Fitting a Nanobody to Ribosomal Protein uL24

A surface that mixes exposed aliphatic side chains with flexible charged ones poses a double problem: a binder must cover the nonpolar groups while leaving the charges paired or in water. The site considered here, on large ribosomal subunit protein uL24 of Clavibacter sepedonicus, is such a surface, built mostly of loops and strands. All structures and outcomes below are computed predictions, untested by experiment.

Target: MANIKKGDLVQVITGRTQAKGGDRGKQGRVLSVLVERNRVVVEGVNFVTKHVRVGQTQRGSKTGGIETVEAPIHISNVALVDPESKKPTRVGFRTETVEKDGVSKTVRVRYAKKSGKDL

Starting nanobody: EVQLVESGGGVVQPGGSLRLSCAASGFTSSDSITYWYRQAAGIERELIASILSGGSTSYADSVKGRFTISRDNSENTMYLQMNSLRAEDTGLYYCVKLLIYDDSSGRLKFDVHWGQGTLVTVSS

Folding the sequences together gives this model.
């Protein structure tokens, strides 16, 4: 289970394909993390419009560009992107000990399993 | 009924500052996301800043370090402080509020409200 953070690059891995009007395959940066709802807002993904989107608006172009927003999507629908391959990756974790002047601290590092690159 | 009213737009010289306000009314306390979008003539709208009900903020790279989103919960007002303005910041600025709730079946639902926009012009 990956700890998705604000700023991460993710890809949508579920849902309808882009050819069918969905988001599967889109990549975007995580704008916000809704921890209590297990959801993230991803730039360019999961646009929500008012139900008045099909020919009911009479205001022309001024309303068409502001009727959609990126809405939260469940974290199970996205995967972190491997910085080397630019494709979705499984996430590994390791602990590292950083020592300086006799003080040791452990940190947990996320990495792309296939490439080994840090996330 | 939720209503959003933007204000604070105007004409300013490059390097200047403006503070936009977005006053919200008619909403109950709920889990939400509030956004600022902008749209210049001939360009797709751009999401420039957002703030969660818990206070977490996000910014587009084009405005990081220059713009600050904040809010006053006692007044139901969101602000966008815009500093070091540039000609490319010219456009119509919208606030948008997305309310988040669970329906009777437990499915997550969104209710979206838009303001009418306030014009910002940066010109020498």
């Amino acid at each position: 289970m990956a700890n998705i953070k604000k700023g991460d690059l993710v890809q949508v891995i579920t849902g309808r394909t882009q050819a069918k009007g969905g988001d599967r395959g889109k990549q975007g940066r995580v704008l916000s993390v809704l921890v209590e709802r297990n959801r993230v807002v991803v730039e360019g993904v999961n646009f929500v419009t008012k139900h008045v989107r099909v020919g009911q608006t009479q205001r022309g172009s001024k309303t068409g560009g502001i009727e959609t927003v990126e809405a939260p999507i469940h974290i199970s629908n996205v995967a972190l992107v491997d910085p080397e391959s630019k494709k979705p990756t499984r996430v590994g974790f390791r602990t590292e000990t950083v020592e300086k002047d006799g003080v040791s601290k452990t940190v947990r590092v996320r990495y792309a399993k296939k490439s080994g690159k840090d996330l | 009924e939720v209503q959003l009213v933007e204000s604070g737009g105007g004409v300013v010289q490059p390097g200047g500052s403006l503070r936009l306000s977005c006053a919200a009314s008619g909403f109950t306390s709920s889990d939400s996301i509030t956004y600022w979008y902008r749209q210049a003539a001939g360009i797709e709208r751009e999401l420039i800043a957002s703030i969660l009900s818990g206070g977490s903020t996000s910014y587009a790279d084009s405005v990081k370090g220059r713009f600050t989103i904040s809010r006053d919960n006692s007044e139901n007002t969101m602000y966008l402080q815009m500093n070091s303005l540039r000609a490319e910041d010219t456009g119509l600025y919208y606030c948008v509020k997305l309310l988040i709730y669970d329906d009777s079946s437990g499915r997550l639902k969104f209710d979206v409200h838009w303001g009418q926009g306030t014009l910002v012009t940066v010109s020498s």

Each candidate is made from and compared with the template, the best design so far. Numbering runs sequentially along each chain and follows no antibody scheme. Residues belong to the binder unless marked as the target's.

1. Checked in silico, Y101→F looks like a wash. This CDR3 ring only grazes target R37, with or without its hydroxyl, so the hydroxyl appears to contribute little in this pose. The starting design remains the template.

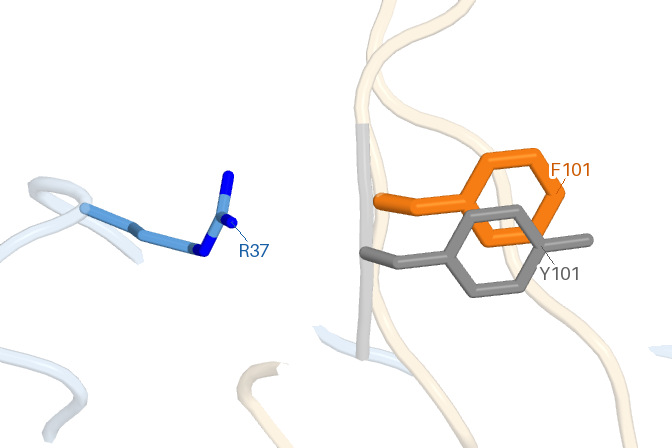
Y101→F beside target R37, with the old side chain gray, the new one orange and target residues blue. Only one of the repeated predictions is pictured each time, with dashes for its possible hydrogen bonds; only those that persist from model to model count as bonds in the text.

2. D31→E is a predicted gain for binding. The CDR1 aspartate forms a salt bridge with R37, in a target helix; glutamate keeps the bridge and also packs against the arginine. The extra methylene plausibly gives a better reach, although I100 loses its own contact with target R37. This candidate becomes the template.

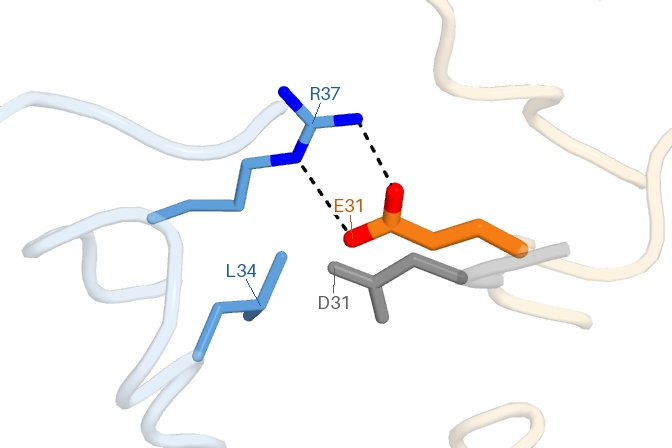
D31→E with target L34 and R37.

3. Probably, Y101→F leaves the new template binding just as tightly, according to the prediction. Either ring again merely brushes target R37. Elsewhere, Y37 and R45 gain packing against target I66 while E31 loses its packing on target R37, and the substitution is not kept.

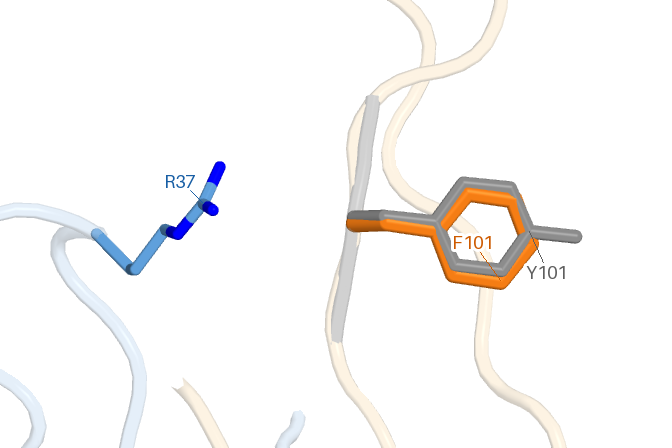
Y101→F with target R37.

4. In predicted binding, the H113→Q variant is essentially unchanged. The CDR3 histidine has no steady partner, and glutamine only just reaches target K50, which suggests a peripheral position. The template keeps H113.

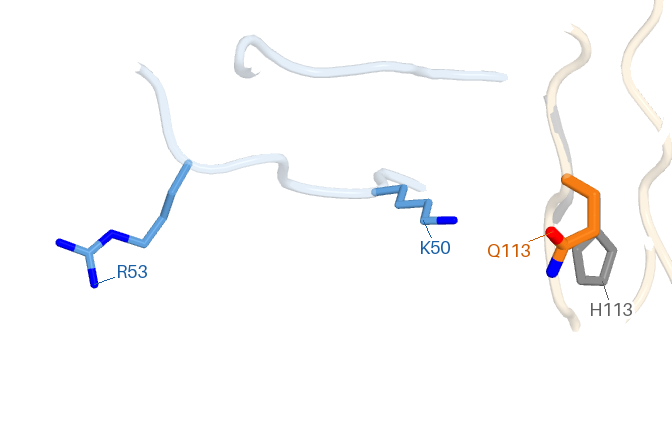
H113→Q with target K50 and R53.

5. Once E31→V is introduced, the binder is expected to bind far more loosely. Valine is short and uncharged and cannot reproduce the salt bridge to target R37. That loss is a likely cause, but the variant has no reliable pose in which to check it. E31 stays.

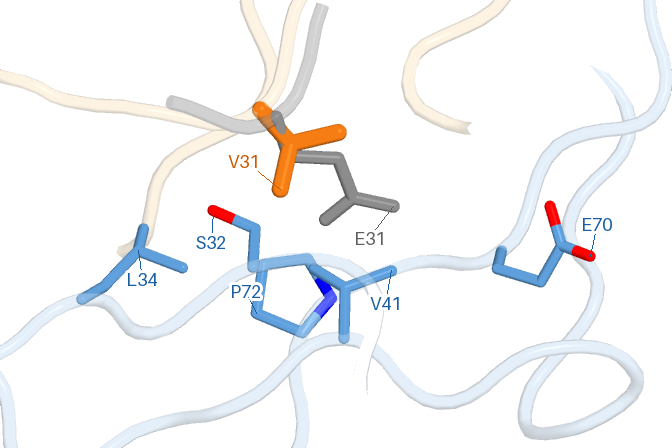
E31→V with target S32, L34, V41, E70 and P72, the old binder laid onto the new pose.

6. Checked in silico, K109→Q together with V112→A looks like an upgrade. Both lie in CDR3. Position 109 has no steady contact before or after, whereas at 112 packing against target V69 gives way to light contact with target K50 and V69. The pose shifts, and S56 gains a hydrogen bond to target K6. A smaller side chain may let the binder settle differently, but this candidate cannot apportion the credit. Both substitutions enter the template.

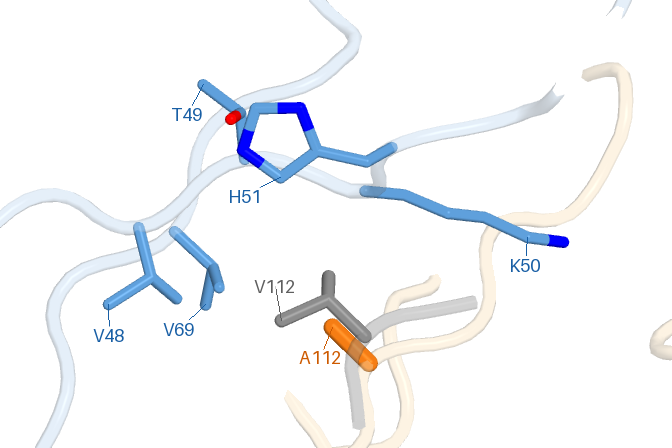
V112→A with target V48, T49, K50, H51 and V69.

7. L52→N is a computed gain for binding. The CDR2 leucine rests against S32 and L34 on a target strand, and asparagine exchanges that packing for a hydrogen bond to target S32. An amide plausibly suits the serine hydroxyl better than a hydrocarbon does. N52 is carried forward.

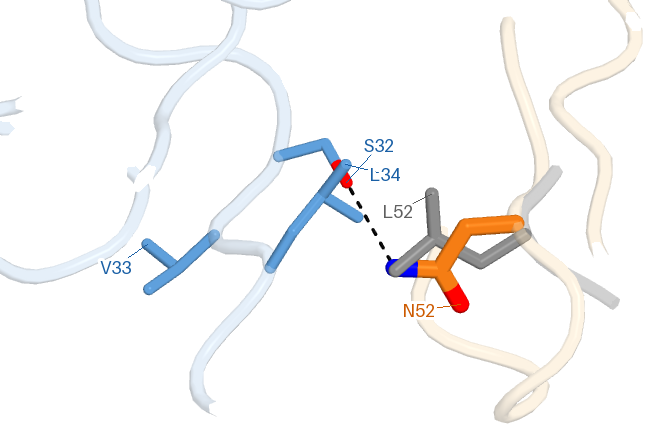
L52→N with target S32, V33 and L34.

8. D111→S probably leaves the modelled binder holding the target less tightly. The CDR3 aspartate packs against target H51, which serine scarcely reaches, and Y35 loses its packing on target E70. New contacts from A112 and H113 to target H51 apparently do not compensate. The template keeps D111.

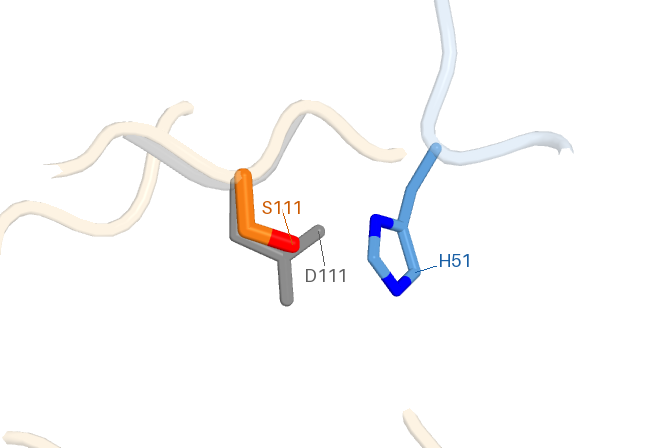
D111→S with target H51.

9. In predicted binding, the variant with S29→F and S104→P is severely impaired. Neither serine, in CDR1 and CDR3 respectively, touches the target steadily, and the variant cannot be placed with confidence, so contacts do not explain the result. An exposed aromatic ring or a proline-constrained loop could be responsible. Neither substitution is kept.

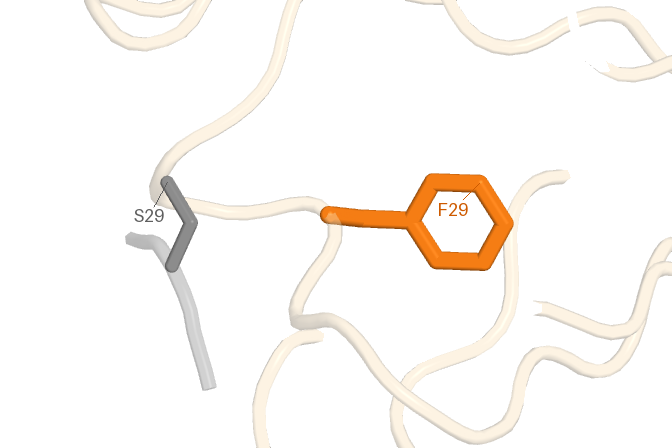
S29→F, the old binder laid onto the new pose, with no target residue near enough to draw.

10. Checked in silico, the reversion E31→D looks like a downgrade. The salt bridge to target R37 survives, but the packing against it disappears, as does that of Y35 on target E70. This agrees with candidate 2 and suggests that the length of the acid matters. E31 is retained.

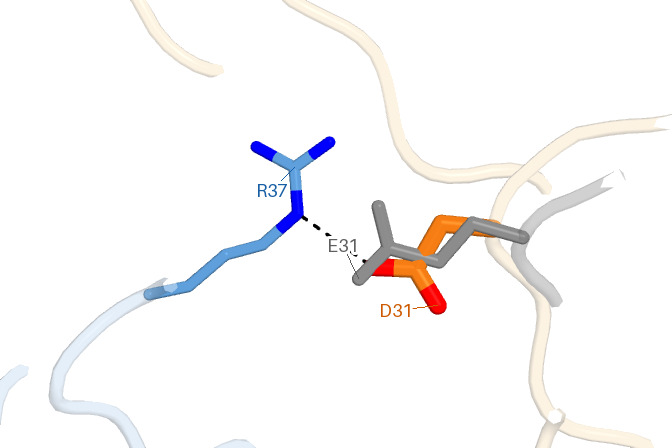
E31→D with target R37, the old binder laid onto the new pose.

11. Y101→G combined with A112→T is a large predicted loss for binding. In the present template, Y101 forms a hydrogen bond to target H51, and A112 lightly touches target V48, K50 and V69. The variant has no dependable pose. Glycine removes the bonding group and may loosen CDR3, while threonine adds a branched side chain; either could be at fault. The template stands.

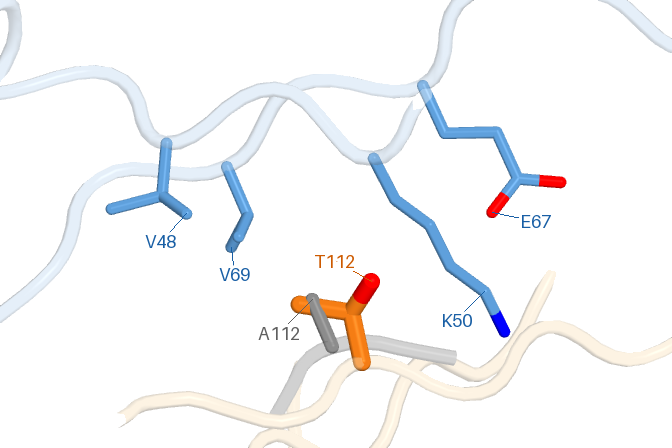
A112→T with target V48, K50, E67 and V69.

12. A112→V alone is predicted to leave the binder binding far less tightly. Valine regains its packing against target V69, but the pose shifts, R45 loses its hydrogen bonding to target T68, and Y35 no longer packs on target E70. New contacts, including a salt bridge from D111 to target K50, do not make up the difference. This reversion isolates position 112 and suggests that a small residue there lets the rest of the interface seat better. A112 stays.

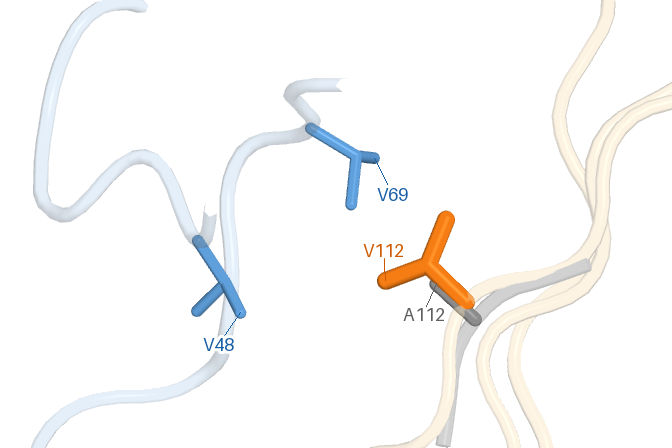
A112→V with target V48 and V69, the old binder laid onto the new pose.

13. In computed binding, the R107→P variant is impaired. The CDR3 arginine lies against target R53 despite their like charges, whereas proline makes no steady contact. Lost packing or a constrained backbone may outweigh any relief from repulsion. The template keeps R107.

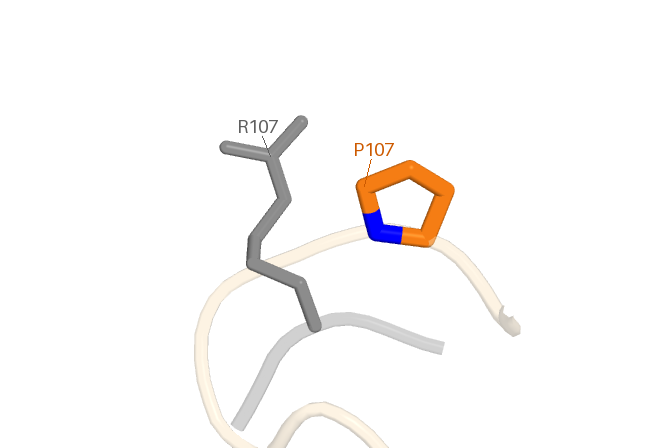
R107→P, the old binder laid onto the new pose, with no target residue near enough to draw.

14. Once Q109→H is introduced, the binder is expected to bind more loosely. Although Q109 had no steady partner on entering the design, in the present template it hydrogen-bonds to target H51 and packs against target H51 and R53. Histidine keeps none of this, perhaps because its rigid ring cannot follow the path of the flexible glutamine. Q109 is retained.

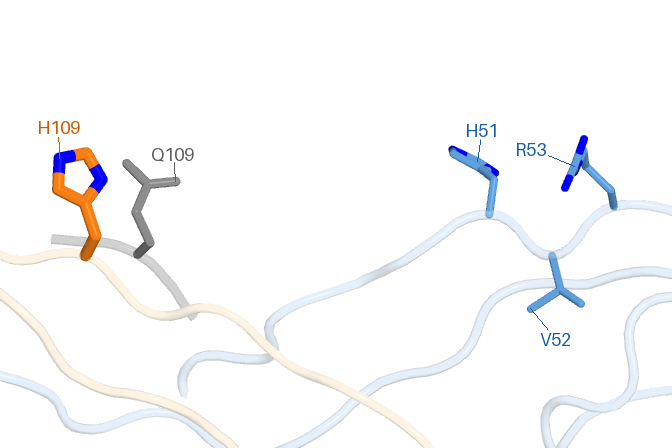
Q109→H with target H51, V52 and R53.

15. Checked in silico, E31→Y looks like a large downgrade. Tyrosine lacks the charge that pairs with target R37, and no trustworthy pose emerges. As with valine, the salt bridge seems to be lost with nothing to replace it. The template is unchanged.

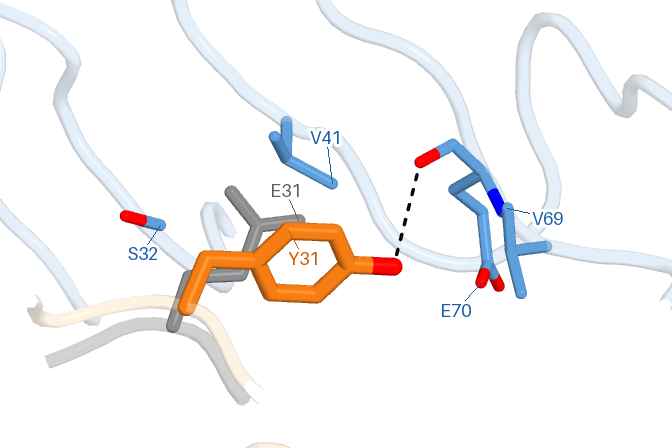
E31→Y with target S32, V41, V69 and E70, the old binder laid onto the new pose.

16. F110→E is a large predicted loss for binding. The CDR3 phenylalanine covers target V54, A71 and P72, while its backbone hydrogen-bonds to that of target V52. The variant has no reliable pose, plausibly because a carboxylate is costly to bury against this nonpolar patch. F110 stays.

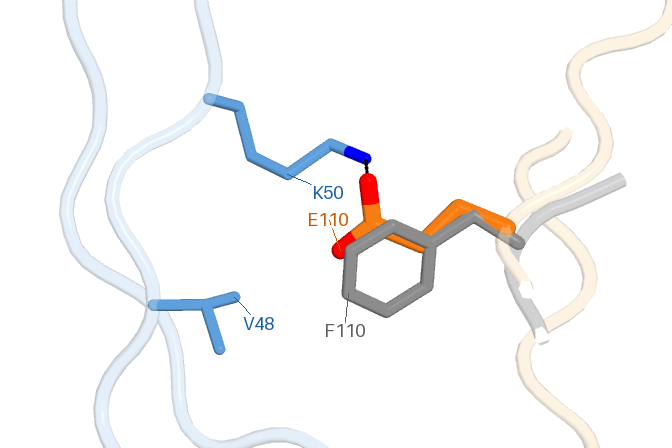
F110→E with target V48 and K50, the old binder laid onto the new pose.

17. E31→W probably leaves the modelled binder binding about as tightly, though in a different pose. In place of the salt bridge to target R37, tryptophan packs against target S32, V41, E70 and P72 and hydrogen-bonds to the backbone of target E70. The broad indole seems to offset the lost bridge in a way that valine and tyrosine do not. The template keeps E31.

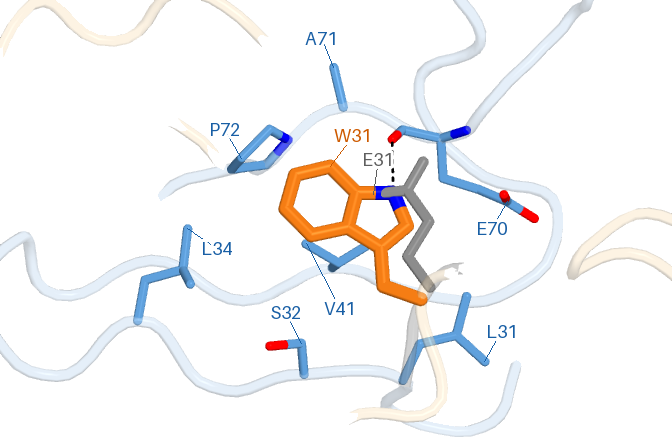
E31→W with target L31, S32, L34, V41, E70, A71 and P72, the old binder laid onto the new pose.

The best design overall is candidate 7, which carries D31→E, L52→N, K109→Q and V112→A. It is predicted to bind far better than the starting nanobody, with moderate confidence in the modelled interface.

Final nanobody: EVQLVESGGGVVQPGGSLRLSCAASGFTSSESITYWYRQAAGIERELIASINSGGSTSYADSVKGRFTISRDNSENTMYLQMNSLRAEDTGLYYCVKLLIYDDSSGRLQFDAHWGQGTLVTVSS

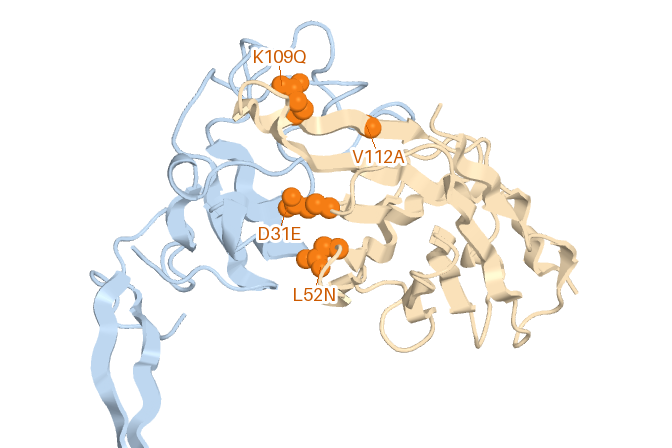
The final complex, with the target pale blue, the binder pale orange and the side chains that differ from the start as orange spheres.

The predictions favor a binder that covers the target's nonpolar loop residues and pairs the polar groups around them. Y35, Y37, V96 and W114 gather on target V69, Y94 lies against target I66, and R45 bonds to target T68 and E70, although none of these positions is tested by substitution. F110 and L98 cover target A71 and P72, the backbone at 108 and 110 pairs with target V54 and V52, and E31 and D102 form salt bridges with target R37.

Among the side chains tried, the predictions favor the longer acid at 31, with tryptophan a comparable option in another pose. They also favor a hydrogen-bonding amide at 52, a nonpolar ring at 110, a small residue at 112, and R107, Q109 and D111 along target H51 and R53. They argue against valine or tyrosine at 31, proline at 107, histidine at 109, an acid at 110, serine at 111 and the extra bulk of valine at 112.